The target is a TonB C-terminal domain-containing protein from Gemmatimonadaceae.

Target sequence: MHTSSDRRFRRLSTAAAAVAFALCAAPRLVAAQEAVYGGEDLTSPPKLVSAAAAARLVARSFPEEMRKAGTGGTVQLQFVIGKDGKVEPSSIEVVQAPAPALGDAAKTVAEKMQFVPGKKDGSAVRARVQLPIVYKP

Starting minibinder sequence: SEEDRRLFRDLFTEGFRAILRRAREEPGKRREYRAQLRWFFYLFPDPDPEMAREIAESLPPEDRRVFRRAYRRRLRRLAA

Predicted starting complex, target first:
Amino acid sequence: MHTSSDRRFRRLSTAAAAVAFALCAAPRLVAAQEAVYGGEDLTSPPKLVSAAAAARLVARSFPEEMRKAGTGGTVQLQFVIGKDGKVEPSSIEVVQAPAPALGDAAKTVAEKMQFVPGKKDGSAVRARVQLPIVYKP
Amino acid sequence: SEEDRRLFRDLFTEGFRAILRRAREEPGKRREYRAQLRWFFYLFPDPDPEMAREIAESLPPEDRRVFRRAYRRRLRRLAA
Repeated sequence: MHTSSDRRFRRLSTAAAAVAFALCAAPRLVAAQEAVYGGEDLTSPPKLVSAAAAARLVARSFPEEMRKAGTGGTVQLQFVIGKDGKVEPSSIEVVQAPAPALGDAAKTVAEKMQFVPGKKDGSAVRARVQLPIVYKP
Repeated sequence: SEEDRRLFRDLFTEGFRAILRRAREEPGKRREYRAQLRWFFYLFPDPDPEMAREIAESLPPEDRRVFRRAYRRRLRRLAA
């Protein structure tokens, strides 16, 4: 009685797993149009255009109620800096945050940061970096 | 401006310390954090010598040594 249902259920589970695998693979295909480099592969690393401008972005992004409540800490971000020195918005990941609101604030900072792009052998390349954003109430 | 200098110093100092803290907390990833620390130094425009001294003085002695080594290495690369 259950044998036929079990086979259909197992096939549905297999098909769901195949769909999930295909979805995971599809982002890789889109992102692979150009390689992304780590720091060890670069001859010239990316550099903030203006550290003061970045610091002002961080300060202004601090949610007011959290700052007044004394709730801060470090958000660890990971993102890709494109060949034009801009952060690729879809690449921004919050690796760790003390609270979701601080993670969200830090992402808005990353979206607005500007860099001198990283270079490999004289050519601008896409570079992945990790950057801690510290919120001090 | 004076406020811009303070914001830069604080951003750099706290980021630097956060990387070192993570390296101590996750010894299995120490190589990765050393690489991150090296590139962290390049992500910022060069602190002038007075700013570099202020940053170093704000750090515990152990972290201060790491900062001074990285800063001197940075200066040597700029001179080349």

However plausible they seem, the structures and binding effects described here are computed predictions, not measurements.

## Mutant 1

Glu14Asn, Phe40Gln and Tyr42Asp together produce a large rise in predicted affinity. In binder helix 1, Asn14 keeps the glutamate's contact with target Val134 but not with Lys136. In helix 2, Phe40 lay against target Leu131 and Pro132, whereas Gln40 only grazes Pro132. Asp42 remains against target Pro45 and adds a backbone hydrogen bond to Lys47, while binder Leu43 gains contacts with target Val129 and Leu131. Removing two aromatic rings may let helix 2 settle closer, although no single mutation can be credited. This mutant becomes the working design.

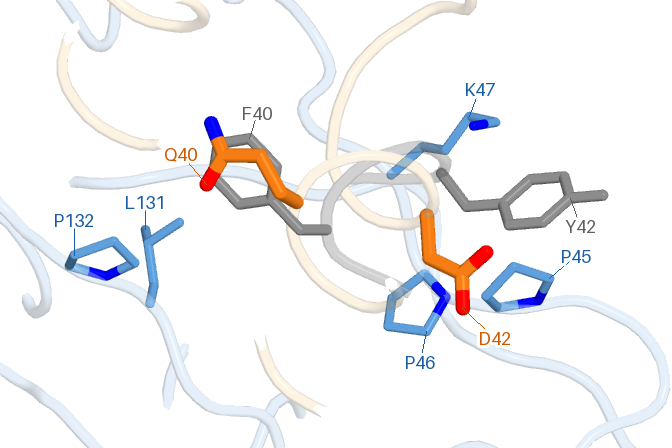
Tyr42Asp and Phe40Gln near target Pro45, Lys47, Leu131 and Pro132, with old side chains in gray, new ones in orange and target residues in blue. Here and below, any dashes link polar atoms that lie close in one sampled model; the description keeps to bonds found in a majority of the models.

## Mutant 2

Pro45Ser causes predicted affinity to fall sharply. The proline, in the binder loop after helix 2, only brushes target Lys47 and Ala51, and serine is equally peripheral, near Lys47 and Leu48. The losses lie elsewhere: binder Leu7 leaves target Ala52 and Ala55, and binder Ala18 leaves target Thr74. Proline restricts the backbone, so it may hold the loop in a shape that positions the helices. The working design keeps it.

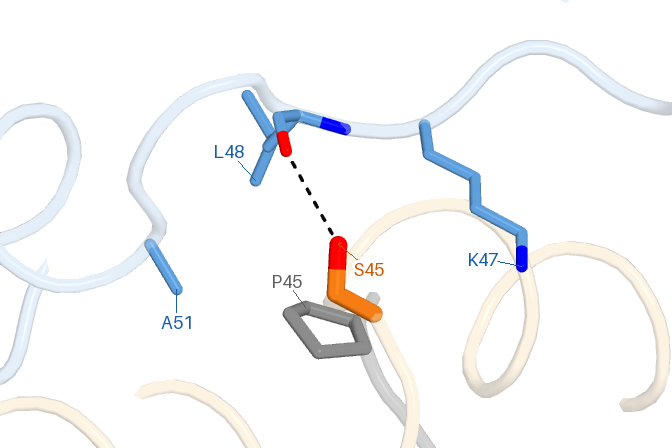
Pro45Ser beside target Lys47, Leu48 and Ala51.

## Mutant 3

With Leu11Arg, Arg22His and Gln36Arg, predicted affinity falls steeply, and no reliable binding arrangement emerges. In the working design, Leu11 rests on Ala54 and Ala55 of a target helix, Arg22 hydrogen-bonds to target Gln96, and Gln36 lies against target Gln130. Placing a charge on the nonpolar alanine patch is a plausible cause, but the other mutations could also contribute. None is retained.

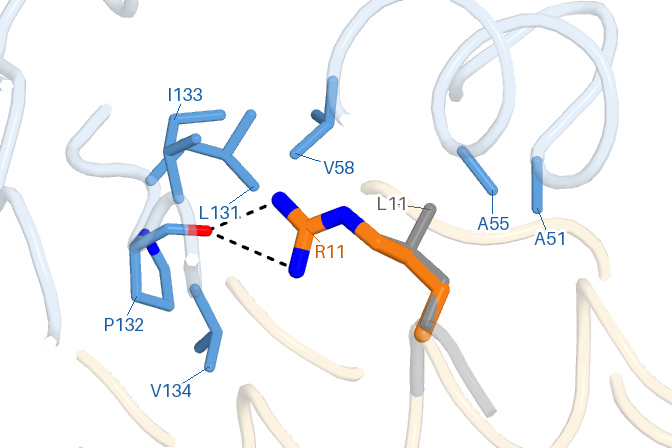
Leu11Arg among target Ala51, Ala55, Val58, Leu131 and Val134.

## Mutant 4

Combining Asn14Gly, Tyr33His and Asp46Glu brings a large fall in predicted affinity. Gly14 retains only a trace of the asparagine's contact with target Val134, Glu46 loses the aspartate's faint contact with target Lys47, and binder position 33 has no persistent partner either way. The binder shifts, gaining polar interactions with target Lys136 and Gln130 while its Leu7 parts from target Ala52, Ala55 and Arg56. Glycine may weaken helix 1, though its effect is not isolated. The working design stands.

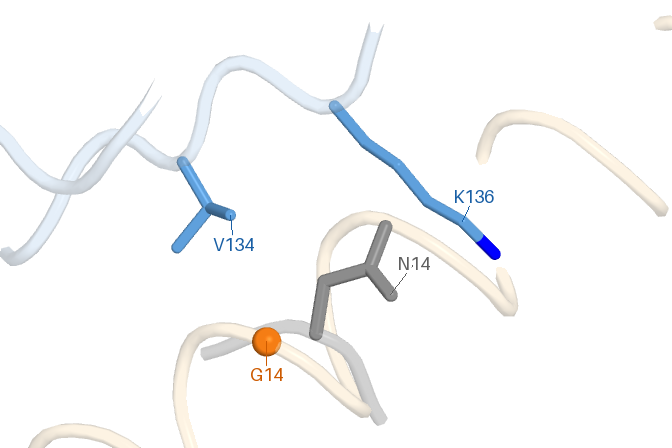
Asn14Gly near target Val134 and Lys136.

## Mutant 5

Predicted affinity falls markedly with Leu43Tyr. At the end of binder helix 2, leucine occupies a hydrophobic site formed by target Pro46, Phe115, Val129 and Leu131, and its backbone hydrogen-bonds to that of target Leu48. Tyrosine preserves the bond and most of these contacts but loses Phe115. A flat ring with a polar hydroxyl probably fits the site less well than a branched aliphatic group, and leucine stays.

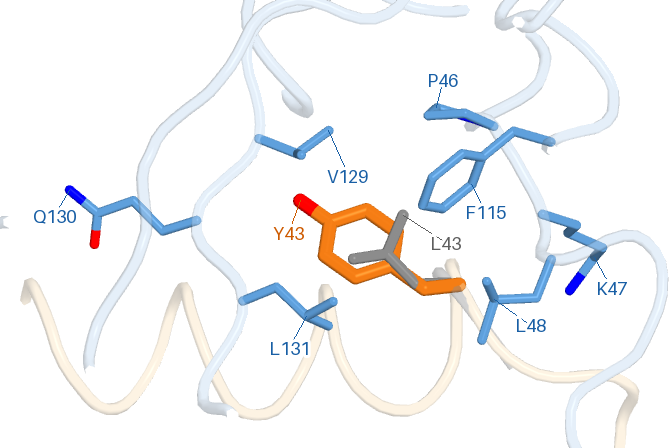
Leu43Tyr with target Pro46, Leu48, Phe115, Val129 and Leu131.

## Mutant 6

Leu43Ala leads to a steep fall in predicted affinity. The backbone hydrogen bond to target Leu48 survives, but alanine reaches none of the leucine's hydrophobic partners. Binder Leu7 also loses its contacts with the target helix, and new hydrogen bonds from binder Gln36 and Trp39 to the target backbone do not compensate. The site apparently needs a side chain large enough to fill it. The mutation is dropped.

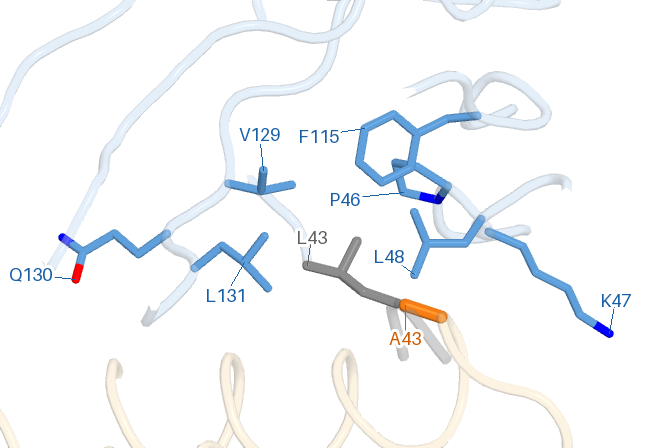
Leu43Ala with target Pro46, Leu48, Phe115, Val129 and Leu131.

## Mutant 7

Ala18Ile makes predicted affinity fall sharply, leaving the binder without a dependable placement. Ala18, on binder helix 1, sits against Thr74 in a target strand. The space there may be too tight for isoleucine, whose β-branched side chain is also less favorable in a helix. Alanine is kept.

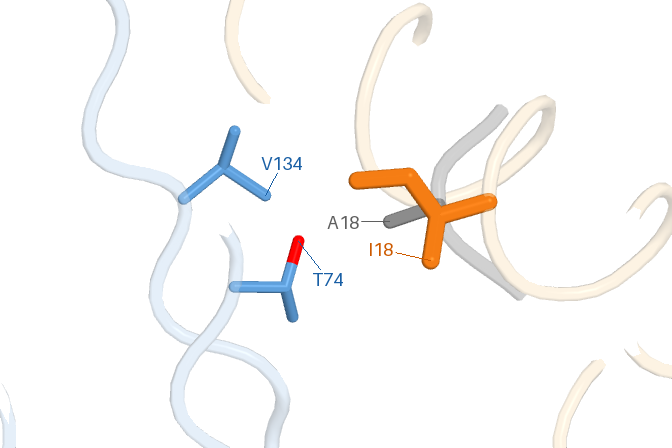
Ala18Ile near target Thr74 and Val134.

## Mutant 8

A large fall in predicted affinity follows Gly15Leu. Gly15, in binder helix 1, just skims target Pro132 and Val134. Leucine makes fuller contact with Pro132, but binder Leu11, Ala18 and Ile19 lose their respective contacts with target Ala54, Thr74 and Pro132. The added bulk seems to prop the helix away from the surface, costing more than it gains. The working design retains glycine.

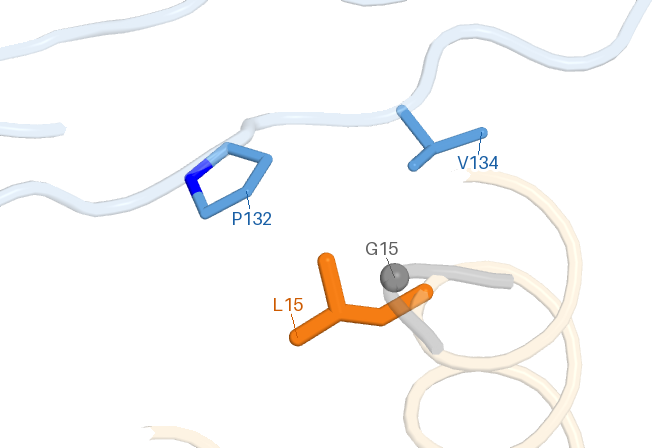
Gly15Leu beside target Pro132 and Val134.

## Mutant 9

Trp39Ala leaves predicted affinity essentially unchanged. The tryptophan, in binder helix 2, lies against target Gly39, Pro46 and Val129, while alanine makes no lasting contact. Binder Leu43 also loses touch with target Val129 and Leu131. Despite its size, the indole ring appears to bring little net benefit. With no gain, the working design remains as it was.

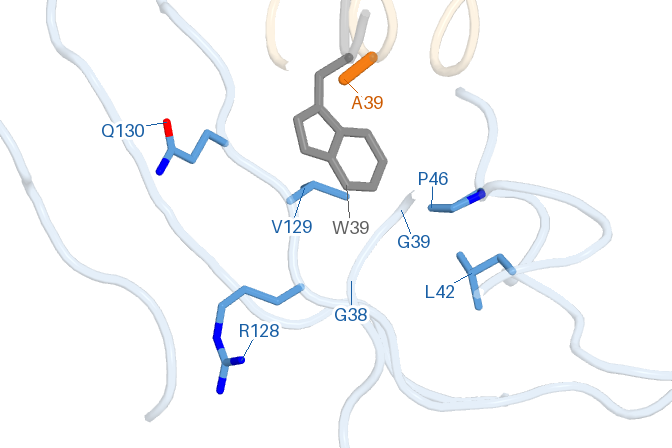
Trp39Ala near target Gly39, Pro46, Val129 and Gln130.

## Mutant 10

For Asn14Leu, predicted affinity falls heavily, and the modelled complex becomes uncertain. Binder Asn14 touches target Val134, which might seem a natural partner for leucine. However, the charged target Lys136 is also nearby, and this spot may suit a compact polar group better. The known contacts do not explain so large an effect. Asparagine stays.

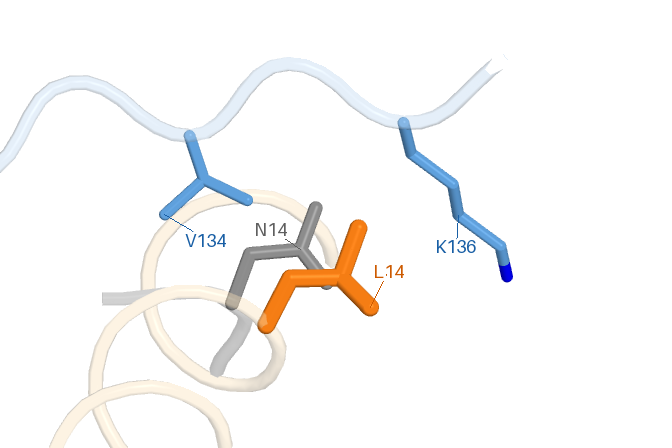
Asn14Leu near target Val134 and Lys136.

## Mutant 11

Ala18Asn, Arg21His and Arg22Ser, all in binder helix 1, give a pronounced fall in predicted affinity. Asn18 stays against target Thr74 and adds hydrogen bonds to it and to Gln76. His21 loses the arginine's slight contact with Thr74, and Ser22 gives up the hydrogen bond to target Gln96, merely brushing Gln76. Binder Leu43 also leaves target Leu131. Crowding at position 18 or the shorter reach at position 22 could outweigh the new bonds. The set is discarded.

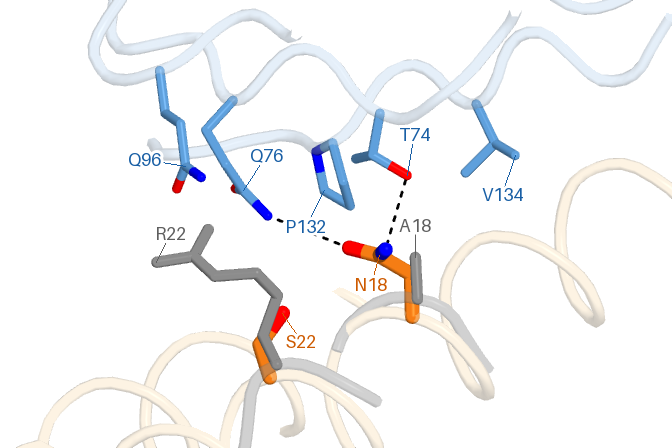
Ala18Asn and Arg22Ser near target Thr74, Gln76 and Gln96.

## Mutant 12

Under Leu43Phe, predicted affinity falls substantially. Phenylalanine keeps the backbone bond to target Leu48 and the contacts with Pro46, Val129 and Leu131, but loses Phe115. Binder Ala18 also separates from target Thr74. Since this ring has no hydroxyl, the result suggests that size or shape, and not polarity alone, also worked against tyrosine. Leucine remains.

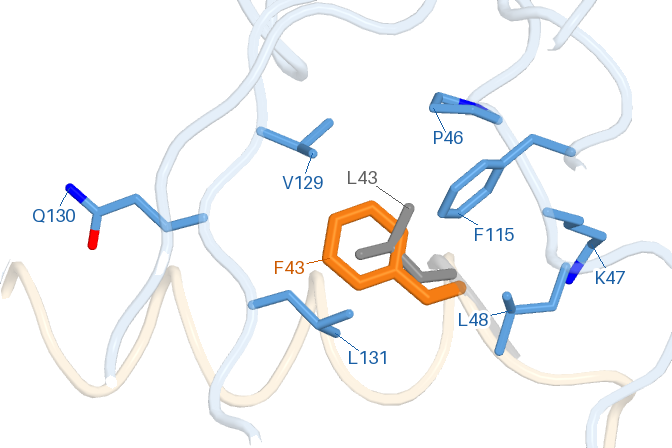
Leu43Phe with target Pro46, Leu48, Phe115, Val129 and Leu131.

## Mutant 13

When Asn14His, Phe41Met and Asp46Leu are combined, predicted affinity falls sharply and no trustworthy pose is found. In the working design, Asn14 contacts target Val134, while Phe41 in helix 2 and Asp46 in the following loop only graze target Lys47. A bulkier residue at position 14, or the loss of an acid near the lysine, might be responsible, but the effects cannot be separated. None is carried forward.

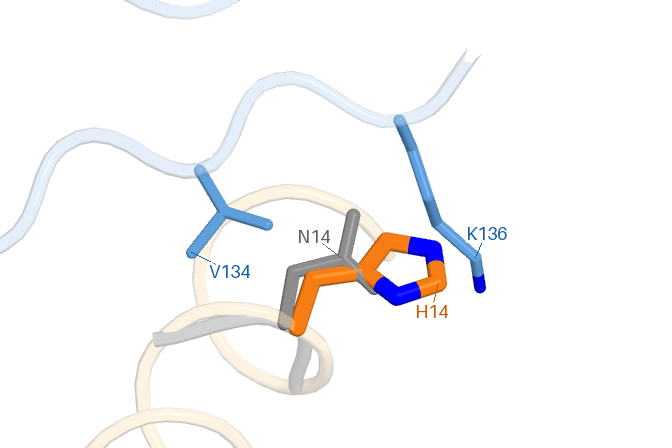
Asn14His near target Val134 and Lys136, with the mutant laid onto the working design's pose.

## Mutant 14

Leu7Tyr results in a large fall in predicted affinity, with the binder's position left unresolved. Leu7, early in binder helix 1, nestles against Ala52, Ala55 and Arg56 of the target helix. Small alanines and the aliphatic stem of an arginine offer a surface suited to leucine, and the longer, rigid tyrosine may not fit it. The working design is unchanged.

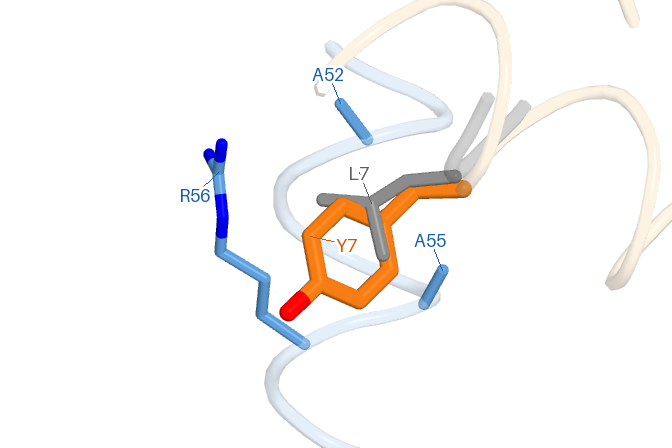
Leu7Tyr beside target Ala52, Ala55 and Arg56.

## Mutant 15

Predicted affinity falls steeply with Leu11Phe, Asn14Thr and Phe44Gln. Phe11 meets target Ala54 and Ala55 as leucine did, and Thr14 touches target Lys136 as well as Val134. In the binder loop, Gln44 keeps the backbone hydrogen bond to target Lys47 but loses the phenylalanine's contacts with Leu48 and Ala51. That loss of hydrophobic cover is a likely, though unisolated, cause, and a new salt bridge from binder Asp46 to target Lys47 does not offset the fall. The mutations are set aside.

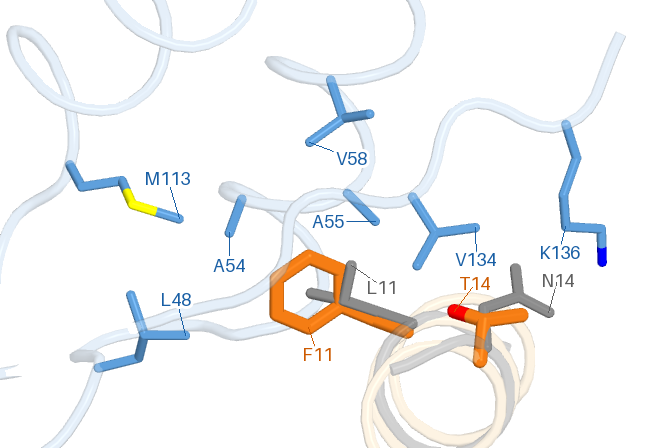
Leu11Phe and Asn14Thr near target Ala54, Ala55, Val134 and Lys136.

## Mutant 16

Gln40Thr sends predicted affinity into a steep fall, and the model yields no convincing complex. Binder Gln40 has only a glancing contact with target Pro132, so the contacts offer little explanation. Threonine branches close to the backbone and is a poorer helix former than glutamine, which may disturb helix 2. Glutamine is retained.

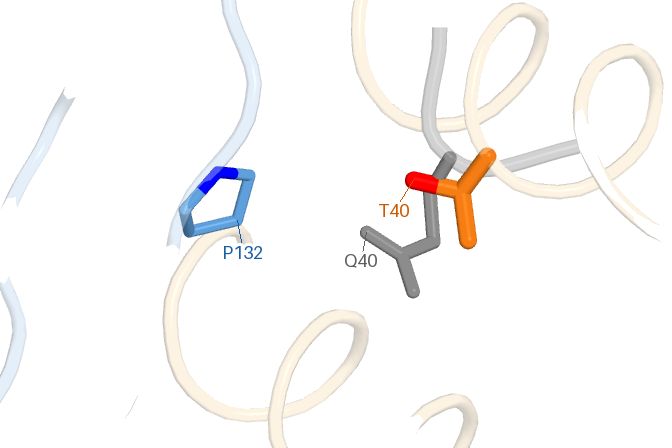
Gln40Thr beside target Pro132.

## Mutant 17

With Trp39Gln, predicted affinity rises. Glutamine gives up the tryptophan's contacts with target Gly39 and Pro46, stays against Val129, and forms a hydrogen bond to the backbone of Gln130. Binder Asn14 gains a hydrogen bond to target Lys136 and binder Gln36 gains one to target Gln76, although binder Leu43 leaves target Leu131. Because alanine here was neutral, the benefit probably comes from the amide pairing with the target strand rather than simply from removing the ring. This mutant becomes the working design.

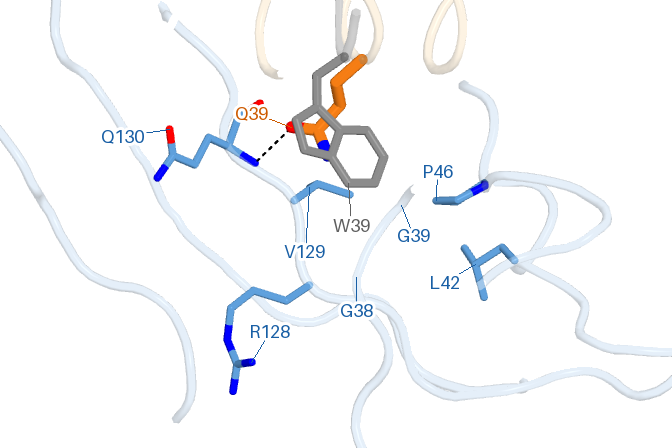
Trp39Gln near target Gly39, Pro46, Val129 and Gln130.

## Mutant 18

Adding Gln36Ile, Leu43Phe and Pro45Ser to the new working design causes a large fall in predicted affinity. Ile36 still touches target Gln130 but cannot hydrogen-bond to Gln76. Phe43 keeps the leucine's contacts and adds target Leu131, while Ser45 loses the proline's light contact with target Ala51. Binder Glu3 loses its salt bridge to target Arg56, and binder Leu7 leaves target Ala52 and Ala55. Leu43Phe and Pro45Ser were each unfavorable alone, so the fall cannot be assigned to Gln36Ile. None is kept.

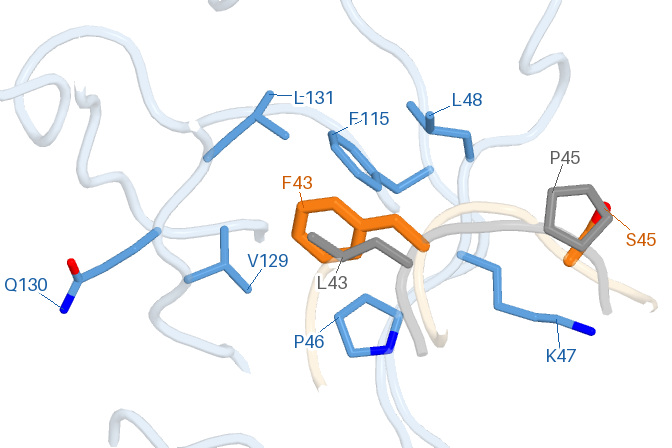
Leu43Phe and Pro45Ser near target Pro46, Lys47, Leu48 and Phe115.

## Mutant 19

Leu43Phe alone, now alongside Gln39, makes predicted affinity fall, though less severely than in mutant 12. The ring preserves the backbone bond to target Leu48 and the contacts with Pro46, Phe115 and Val129, and also reaches Leu131. Binder Asn14, however, no longer rests against target Lys136. Loss of Phe115 therefore cannot be the general explanation for aromatic residues here; more likely, a ring subtly alters how the binder sits. Leucine is kept.

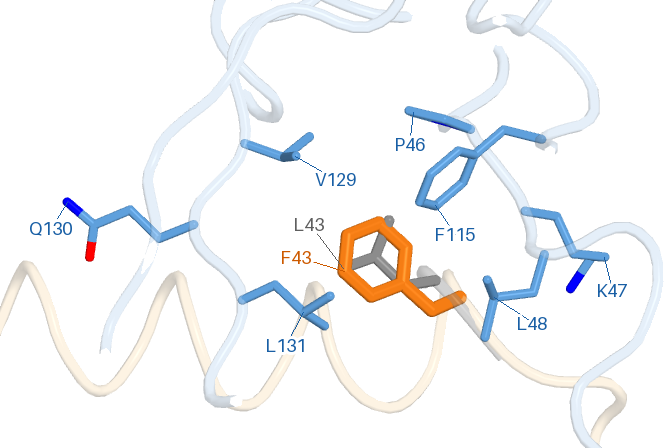
Leu43Phe in the Gln39 design, with target Pro46, Leu48, Phe115, Val129 and Leu131.

## The resulting design

The best design overall is mutant 17, carrying Glu14Asn, Trp39Gln, Phe40Gln and Tyr42Asp. Its predicted affinity is far above that of the starting design, and its interface is modelled with confidence.

Final sequence: SEEDRRLFRDLFTNGFRAILRRAREEPGKRREYRAQLRQQFDLFPDPDPEMAREIAESLPPEDRRVFRRAYRRRLRRLAA

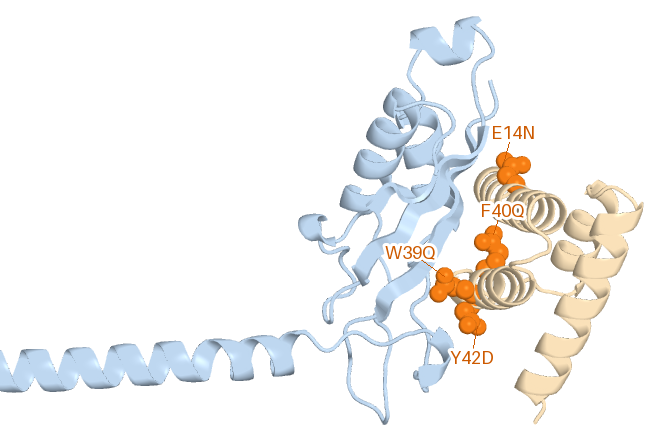
The final complex, with the target in pale blue, the binder in pale orange and side chains that differ from the start as orange spheres.

## What the predictions favor

The predictions favor closely fitted hydrophobic side chains in two regions. Binder Leu43 fills the site at target Pro46, Phe115 and Val129, where both smaller and aromatic replacements fare worse, and the neighboring Phe44 covers target Leu48 and Ala51. Binder Leu7, Phe8 and Leu11 cover the alanine-rich target helix, with Glu3 and Asp4 forming salt bridges to target Arg56. Of the positions on this helix-facing patch, only Leu7 is tested alone.

Where binder helix 1 crosses the target strands, the predictions prefer small residues, Gly15 and Ala18, beside Ile19 on target Pro132. Polar side chains suit the surrounding sites: binder Asn14 pairs with target Lys136, Arg22 with target Gln96, Gln36 with target Gln76, and Gln39 with the backbone of target Gln130. Binder Gln40 and Pro45 are favored despite little direct contact, perhaps because they support the stretch from Asp42 to Phe44 that makes backbone hydrogen bonds with target Lys47 and Leu48.

The changes to avoid, according to these predictions, are aromatic rings at binder positions 7 and 43, alanine at 43, bulk at 15 and 18, leucine at 14, threonine at 40 and serine at 45. An added contact tends not to help when it comes at the expense of the fit elsewhere.